Target, ribosome maturation factor RimP from Lactobacillaceae (possibly a single domain): MAQAKNQALLDILEPIIADQGLLLWDLNIKQVGGQKTVEVLVDLPEHQNISMAQITEFTQAVNEALDSAEVDPVPGEYMLDIASPGMDRSLALPWHFAWAKDGDLAVTLALFAAKDGQKKWTGEITDLRDTGLTLQTDQEKLEVNFDEIAKAIVAVQF

Starting binder, a 125-residue nanobody: QVQLVESGGGSVQAGGSLRLSCAASGKTYSIYAMGWFRQAPGKEREGVAALSIDLGSTYYADSVKGRFTVSLDNAKNTVYLQMNSLKPEDTALYYCAADASDSMDFDLFDDDLYWGQGTQVTVSA

This is the structural model for those sequences.
Amino acid sequence: MAQAKNQALLDILEPIIADQGLLLWDLNIKQVGGQKTVEVLVDLPEHQNISMAQITEFTQAVNEALDSAEVDPVPGEYMLDIASPGMDRSLALPWHFAWAKDGDLAVTLALFAAKDGQKKWTGEITDLRDTGLTLQTDQEKLEVNFDEIAKAIVAVQF
Amino acid sequence: QVQLVESGGGSVQAGGSLRLSCAASGKTYSIYAMGWFRQAPGKEREGVAALSIDLGSTYYADSVKGRFTVSLDNAKNTVYLQMNSLKPEDTALYYCAADASDSMDFDLFDDDLYWGQGTQVTVSA
Repeated sequence: MAQAKNQALLDILEPIIADQGLLLWDLNIKQVGGQKTVEVLVDLPEHQNISMAQITEFTQAVNEALDSAEVDPVPGEYMLDIASPGMDRSLALPWHFAWAKDGDLAVTLALFAAKDGQKKWTGEITDLRDTGLTLQTDQEKLEVNFDEIAKAIVAVQF
Repeated sequence: QVQLVESGGGSVQAGGSLRLSCAASGKTYSIYAMGWFRQAPGKEREGVAALSIDLGSTYYADSVKGRFTVSLDNAKNTVYLQMNSLKPEDTALYYCAADASDSMDFDLFDDDLYWGQGTQVTVSA
């Protein structure tokens, strides 16, 4: 889900992320069943996977920083949910697509409307532009604008 | 499961405006895209507008581009369709639809959509 930035929260998180050598994947403040939830997705740089111990350490540091903040960046009661992006890593921000391309990762795109009879396309990103991307499948190149994409994930290769 | 309830339909004269709402309930966090379809009598159902939950991207059919706007209110789990400069050819039953990942299986892009029951829009000359 696209999320407006909360700069006050980012100002608290970014020093901790830098200190612990982490990568902030995404930050979402959302309502789930009437419960305000702050979702922080973190990983390691350079396509490395964050461990549960690292997530735990980060969570403790974040809780301490939020408890000590003079101004509460997220007013009211909320649940803090800190996790890694997971196996079905969703690509939501422009830099996520650049990250996938940099890692030579295959991605799967679901489109709002079919192209050549297909809504679902899997391949590697060979060109990335402000308005879209080129996806190389095993058969052809697909030119796609971002406004045609309903969902994008890193594809699991077997 | 996801349930979708549309509202906001009605009758207007050409050139008028309507705002449709679609409230989602159930496992709404599993929804990755929502959109609007319409079906006029004797015609096939067609896509009108859609919005990606993750990417924020929007899609519009050529026939409505520039006149209709799709938007999302996360606090209410509600997607809207603002319909401006309505024409008699916009008369149809409008359906809200959601595309969701319901399971942990390997096919994340299931073509089965959740559908609302529809809301009627009638535009008179």

The site spanned RimP's strand residues Thr108, Ala110, Lys120, Ala150, Lys151 and Ile153, loop residues Asp88, Ala92, Phe112 and Ile149, and helical Phe97 and Asp147. The nanobody met it through Tyr32 in CDR1 and through CDR2 and CDR3. Numbering runs sequentially along each chain, not by an antibody scheme. Every structure and binding outcome here came from computation rather than experiment.

Round 1 made two replacements, Tyr59→Leu in CDR2 + Phe106→Ile in CDR3, and predicted binding declined. Leu59 still lay against the target's Phe112, while residue 106 traded the target's Phe158 for Lys120. Losing either aromatic ring could have reduced the packing surface, and the starting design was kept.

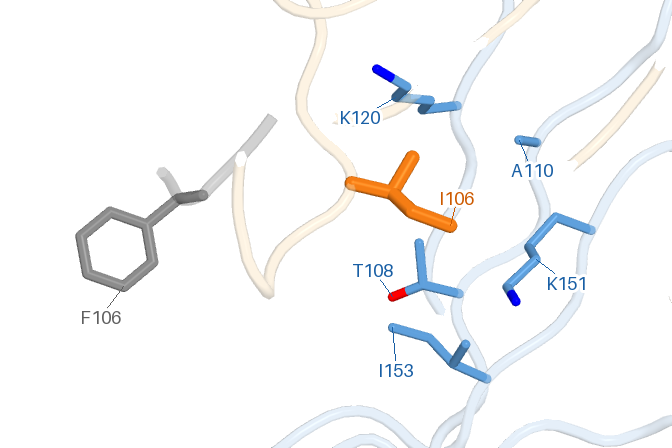
Phe106→Ile near the target's Lys120, Lys151 and Ile153, with the old binder laid onto the new pose (old side chain gray, new one orange, target residues blue). Only one of the repeated predictions is pictured each time, with dashes for its possible hydrogen bonds; the discussion ignores those that don't recur across predictions.

In round 2, the binder bearing Ser52→Asn in CDR2 greatly underperformed the starting design in the predictions. Ser52 had nestled against the target's Ala150 and hydrogen-bonded to its backbone, whereas the variant could not be placed reliably. Asparagine can also form hydrogen bonds, so its extra size or different geometry was the likely problem.

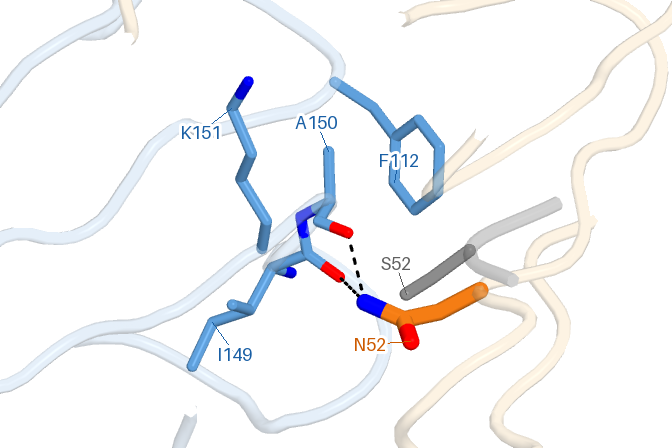
Ser52→Asn beside the target's Phe112, Ile149, Ala150 and Lys151.

The round 3 variant, Leu55→Phe + Gly56→Ile in CDR2, was expected to bind far more weakly than the starting design. Leu55 had rested on the target's hydrophobic Ala92, Phe97 and Ile149, and Gly56 had only grazed its Ala2. No dependable binding mode emerged, perhaps because the added bulk crowded that patch or the loop needed glycine's flexibility.

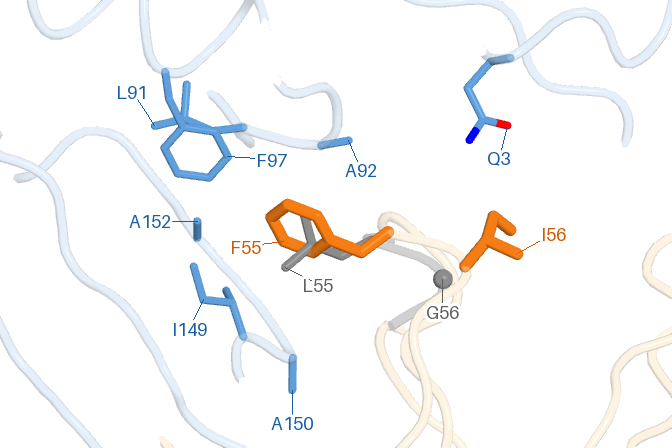
Leu55→Phe + Gly56→Ile with the target's Ala92, Phe97 and Ile149.

With Leu55→Ile + Tyr59→Trp in round 4, modelled affinity increased. Residue 55 kept the target's Ile149 but exchanged Ala92 and Phe97 for Lys151. Trp59 covered the target's Phe112 and reached Ala113 as well. The broader ring may have packed better, though neither replacement was tested alone. Both were carried forward in what became the best design so far.

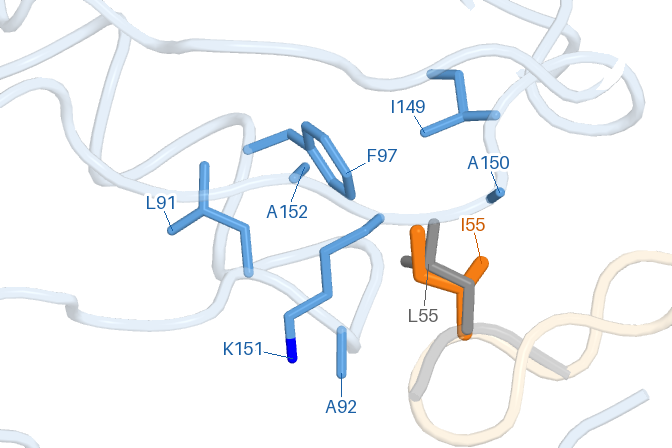
Leu55→Ile among the target's Ala92, Phe97, Ile149 and Lys151.

Round 5 introduced Ser52→Tyr + Phe109→Tyr, and predicted binding fell sharply. Phe109, in CDR3, had initially touched the target's Thr108, Ala110, Lys120, Lys151 and Ile153, but no longer held any stable contact. The variant's placement was uncertain, and a large ring where Ser52 had bonded to the target's Ala150 seemed the likelier cause.

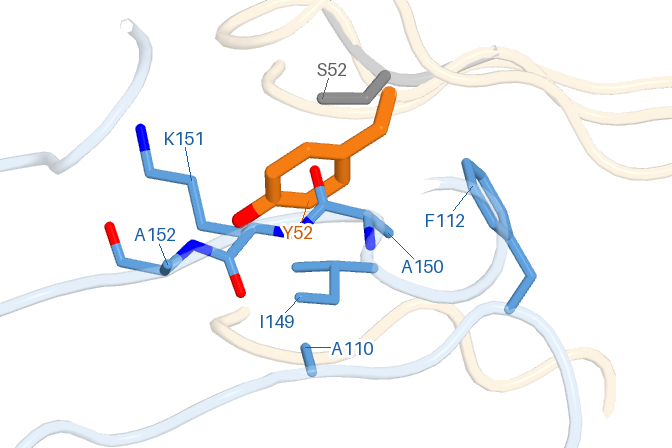
Ser52→Tyr near the target's Phe112 and Ala150, with the variant laid onto the earlier design's pose.

The round 6 binder, bearing Ser52→Pro + Asp54→Glu in CDR2, was computed to fall far short of the best design so far. Ser52's hydrogen bond to the target's Ala150 and Asp54's salt bridge to its Lys151 gave way to an unresolved interface. Proline cannot donate a hydrogen bond, and glutamate holds its charge farther out, so either could have contributed.

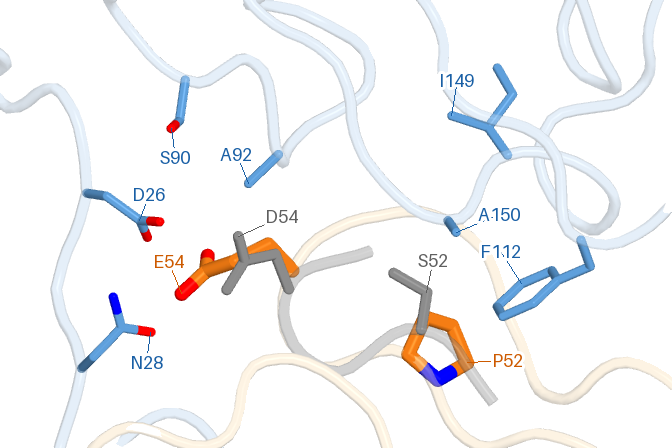
Ser52→Pro + Asp54→Glu with the target's Ala92, Phe112 and Ala150.

In round 7, the Ala50→Val + Ser52→Phe variant was predicted to bind much more weakly. Ala50, in CDR2, had sat against the target's Phe112, with Ser52 on its Ala150. Both replacements added bulk at close contacts, and one removed a hydroxyl, which may explain why no convincing complex was found.

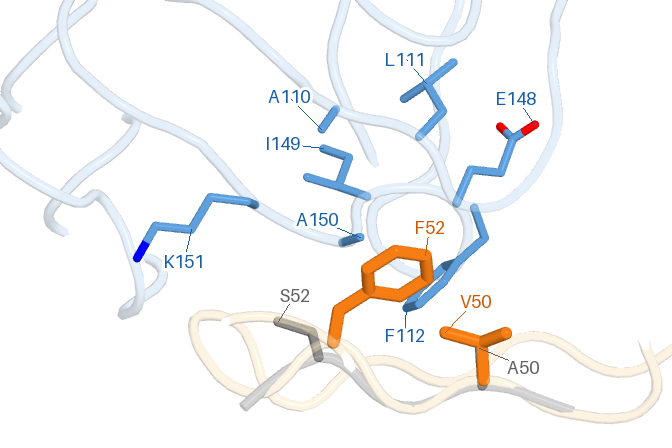
Ala50→Val + Ser52→Phe near the target's Phe112 and Ala150, with the variant laid onto the earlier design's pose.

With Leu51→Arg in CDR2 + Phe109→Gln in round 8, predicted affinity rose. Residue 51 only brushed the target's Phe112 before and after, and neither side chain at 109 had a lasting contact. The binder shifted, however, bringing its Asp54 against the target's Ala92. The replaced residues' own contacts did not explain the gain, which may have been indirect. Both replacements were carried forward.

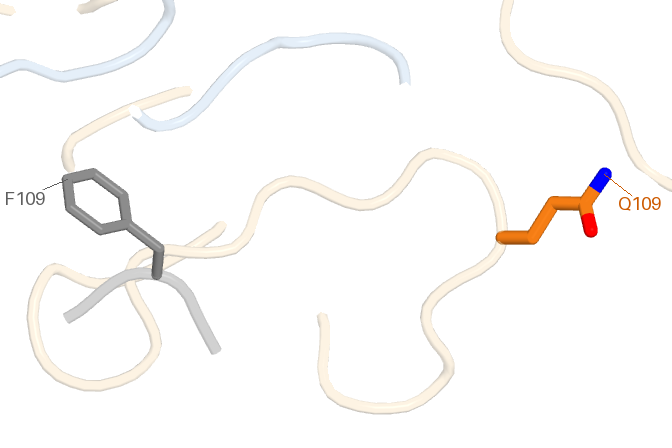
Phe109→Gln, with the old binder laid onto the new pose and no target residue close enough to draw.

Round 9 made the single replacement Phe106→Ile, and predicted binding was essentially unchanged. Phe106 had by then been hydrogen-bonding through its backbone to the target's Lys119, while Ile106 instead leaned on the target's Lys151 and Ile153. One contact apparently offset the other, and Phe106 stayed.

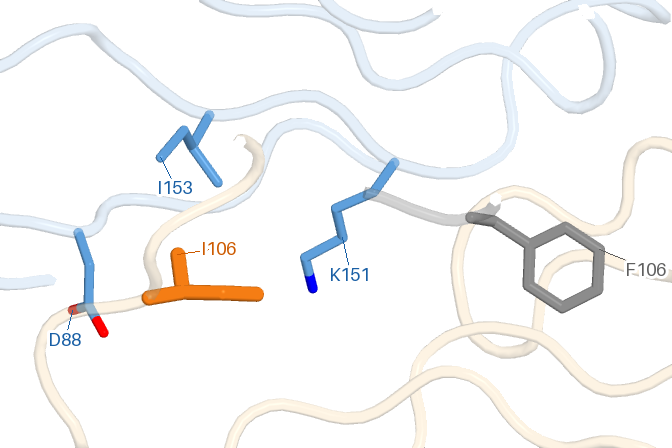
Phe106→Ile with the target's Asp88, Lys151 and Ile153, the old binder laid onto the new pose.

In round 10, the binder bearing Arg51→Tyr + Asp54→Ser did far worse in the model than the best design so far. Residue 51 remained marginal. Ser54 hydrogen-bonded to the backbone of the target's Ala150, but the Lys151 salt bridge and Ala92 contact were gone. The binder's Ser52 gained the target's Phe112 and its Ile55 gained Ala150, while its Ser57 left Asp147. These new contacts probably could not make up for the lost charge pair.

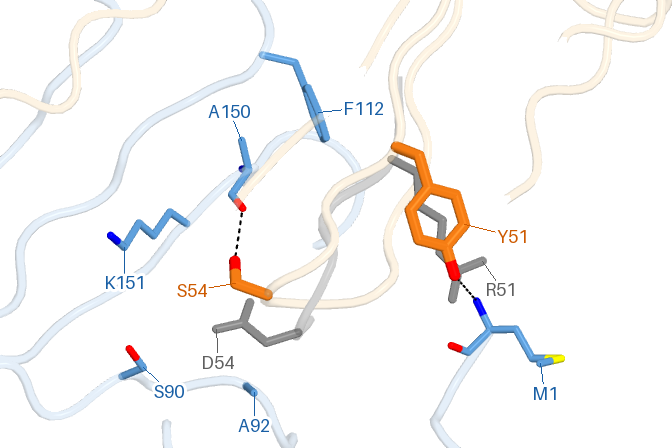
Arg51→Tyr + Asp54→Ser with the target's Ala92, Phe112, Ala150 and Lys151.

The round 11 variant, Ser52→Phe + Ile55→Val, was expected to bind far less well. Ser52 had bonded to the target's Ala150 and Ile55 had touched its Ile149 and Lys151, but the variant had no trustworthy placement. Valine's shorter reach may have mattered, although the result matched every other replacement of Ser52.

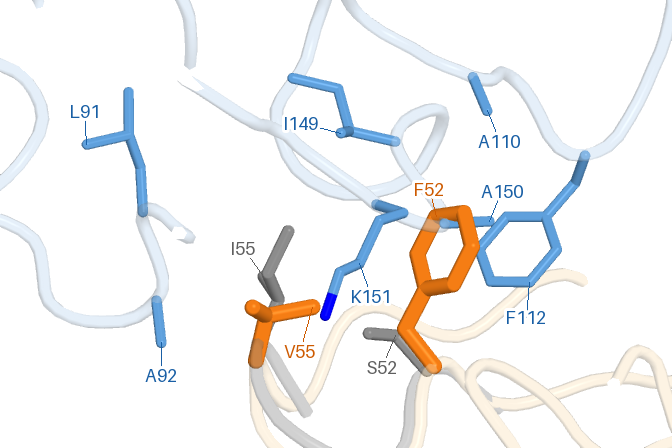
Ser52→Phe + Ile55→Val near the target's Ile149, Ala150 and Lys151, with the variant laid onto the earlier design's pose.

With Ser57→His in CDR2 + Asp107→Glu in CDR3, modelled affinity decreased in round 12. His57 kept serine's hydrogen bond to the target's Ile149 backbone and added one to the Phe146 backbone, packing against Phe112 and Phe146 instead of Asp147. Asp107 had hardly reached the target's Lys119, whereas Glu107 met its Thr108 and Ala155 and bonded to the Val156 backbone. As the binder shifted, its Tyr32, Ala33 and Ile55 gained contacts and its Asp54 left the target's Ala92. The richer contacts did not account for the decline, and the pair was dropped.

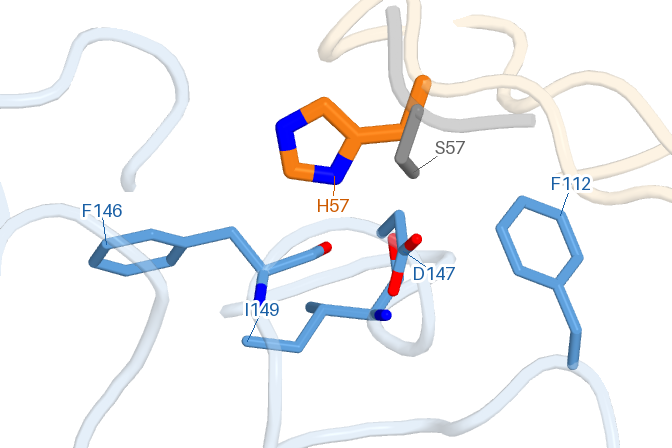
Ser57→His with the target's Phe112, Phe146, Asp147 and Ile149.

Round 13 brought Asp54→Ile + Trp59→Leu, and predicted binding dropped steeply. The pair removed both the charge facing the target's Lys151 and the ring lying on its Phe112, and the model could not settle on a complex. Either loss might have been responsible.

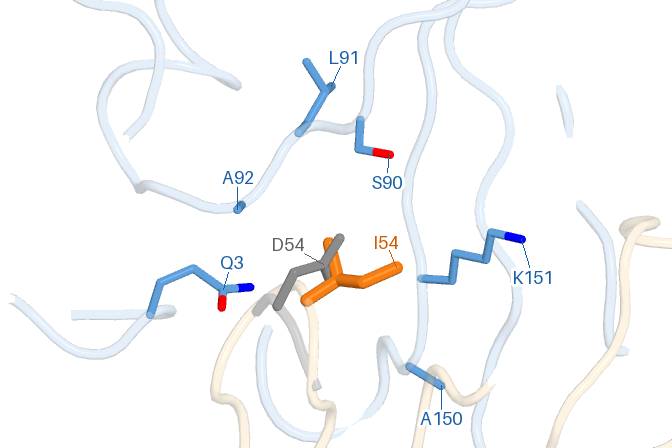
Asp54→Ile near the target's Ala92, Ala150 and Lys151.

In round 14, the binder bearing Asp54→Thr + Phe106→Asp was predicted to perform like the best design so far. Thr54 only skimmed the target, but Asp106 gave up the backbone bond to the target's Lys119 and took over the salt bridge to Lys151. The binder shifted, placing its Leu108 on the target's Lys151 and Ile153. This suggested that the lysine could accept an acidic partner from either loop. Neither replacement was kept.

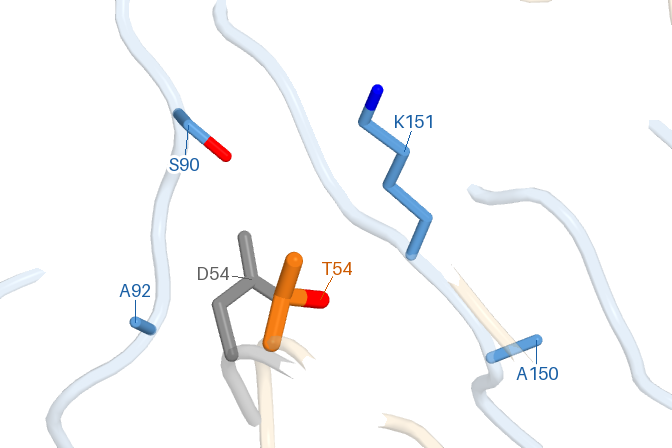
Asp54→Thr with the target's Ser90, Ala92, Ala150 and Lys151.

The round 15 variant, Asp54→Phe alone, was expected to show much weaker binding. Asp54 had touched the target's Ala92 and paired with its Lys151, and without it no credible arrangement appeared. A bulky, uncharged ring probably suited this spot poorly, especially with no substitute acid supplied.

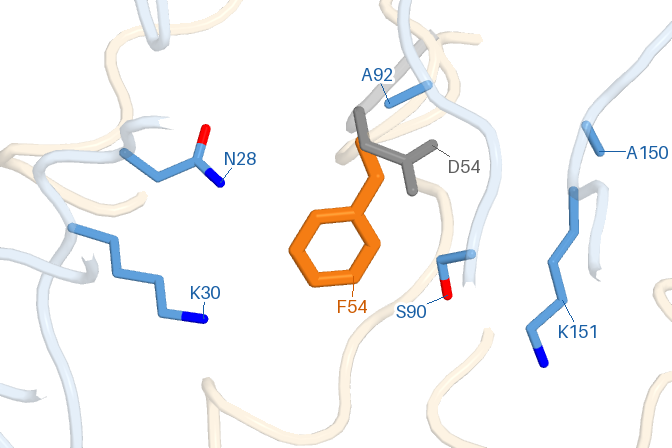
Asp54→Phe near the target's Ser90, Ala92 and Lys151.

With Leu108→Asp in CDR3 in round 16, predicted affinity increased. Leu108 had lacked a consistent contact, whereas Asp108 hydrogen-bonded through its backbone to the target's Lys120. The binder's Asp99 also gained a salt bridge to the target's Lys119, its Phe106 reached Thr108, and its Tyr32 reached Ala110. Replacing an idle hydrophobic side chain with an acid may have helped CDR3 settle beside these lysines. The replacement was kept.

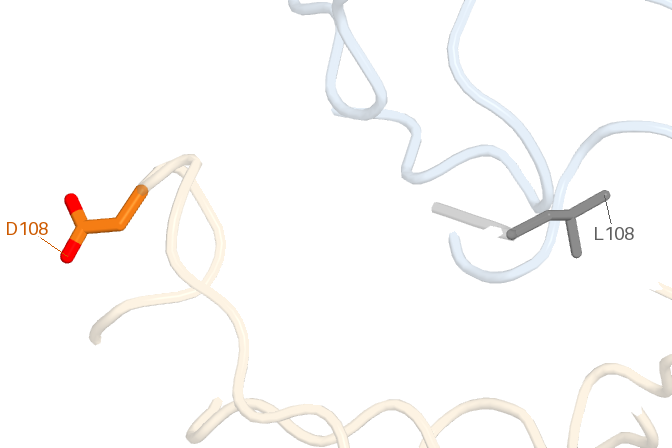
Leu108→Asp, with the old binder laid onto the new pose and no target residue close enough to draw.

The best design overall carried Leu51→Arg + Leu55→Ile + Tyr59→Trp + Leu108→Asp + Phe109→Gln. It was predicted to bind far better than the starting nanobody, with moderate confidence in the modelled interface.

Final sequence: QVQLVESGGGSVQAGGSLRLSCAASGKTYSIYAMGWFRQAPGKEREGVAARSIDIGSTWYADSVKGRFTVSLDNAKNTVYLQMNSLKPEDTALYYCAADASDSMDFDDQDDDLYWGQGTQVTVSA

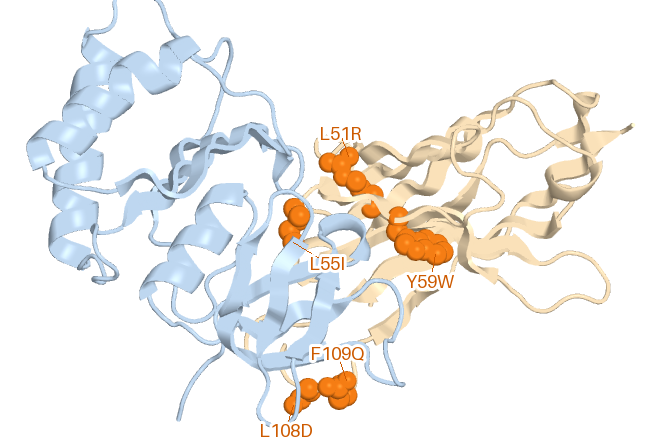
The whole final complex, with the target pale blue, the binder pale orange and side chains that differ from the start as orange spheres.

For this target, the predictions favored a close-fitting CDR2, with small Ser52 and Ser57 hydrogen-bonding to the backbones of RimP's Ala150 and Ile149. RimP's Lys151 appeared to need an acidic partner, normally the binder's Asp54, and was flanked by the binder's Ile55 and Tyr32. RimP's Phe112 was best served by the binder's small Ala50 and aromatic Trp59, although those choices were only tested in pairs.

In CDR3, the predictions favored polar and acidic residues around one hydrophobic contact. The binder's Phe106 ended on RimP's Thr108, Ala110, Lys120, Lys151 and Ile153, though isoleucine had done as well in an earlier pose. The binder's Asp99 and Asp111 formed salt bridges to RimP's Lys119 and Lys120, respectively, and its Asp108 and Gln109 hydrogen-bonded to that same Lys120. The predictions argued against replacing Ser52, leaving RimP's Lys151 without an acid, adding bulk at binder positions 55 and 56 together, and assuming that more contacts meant a better design.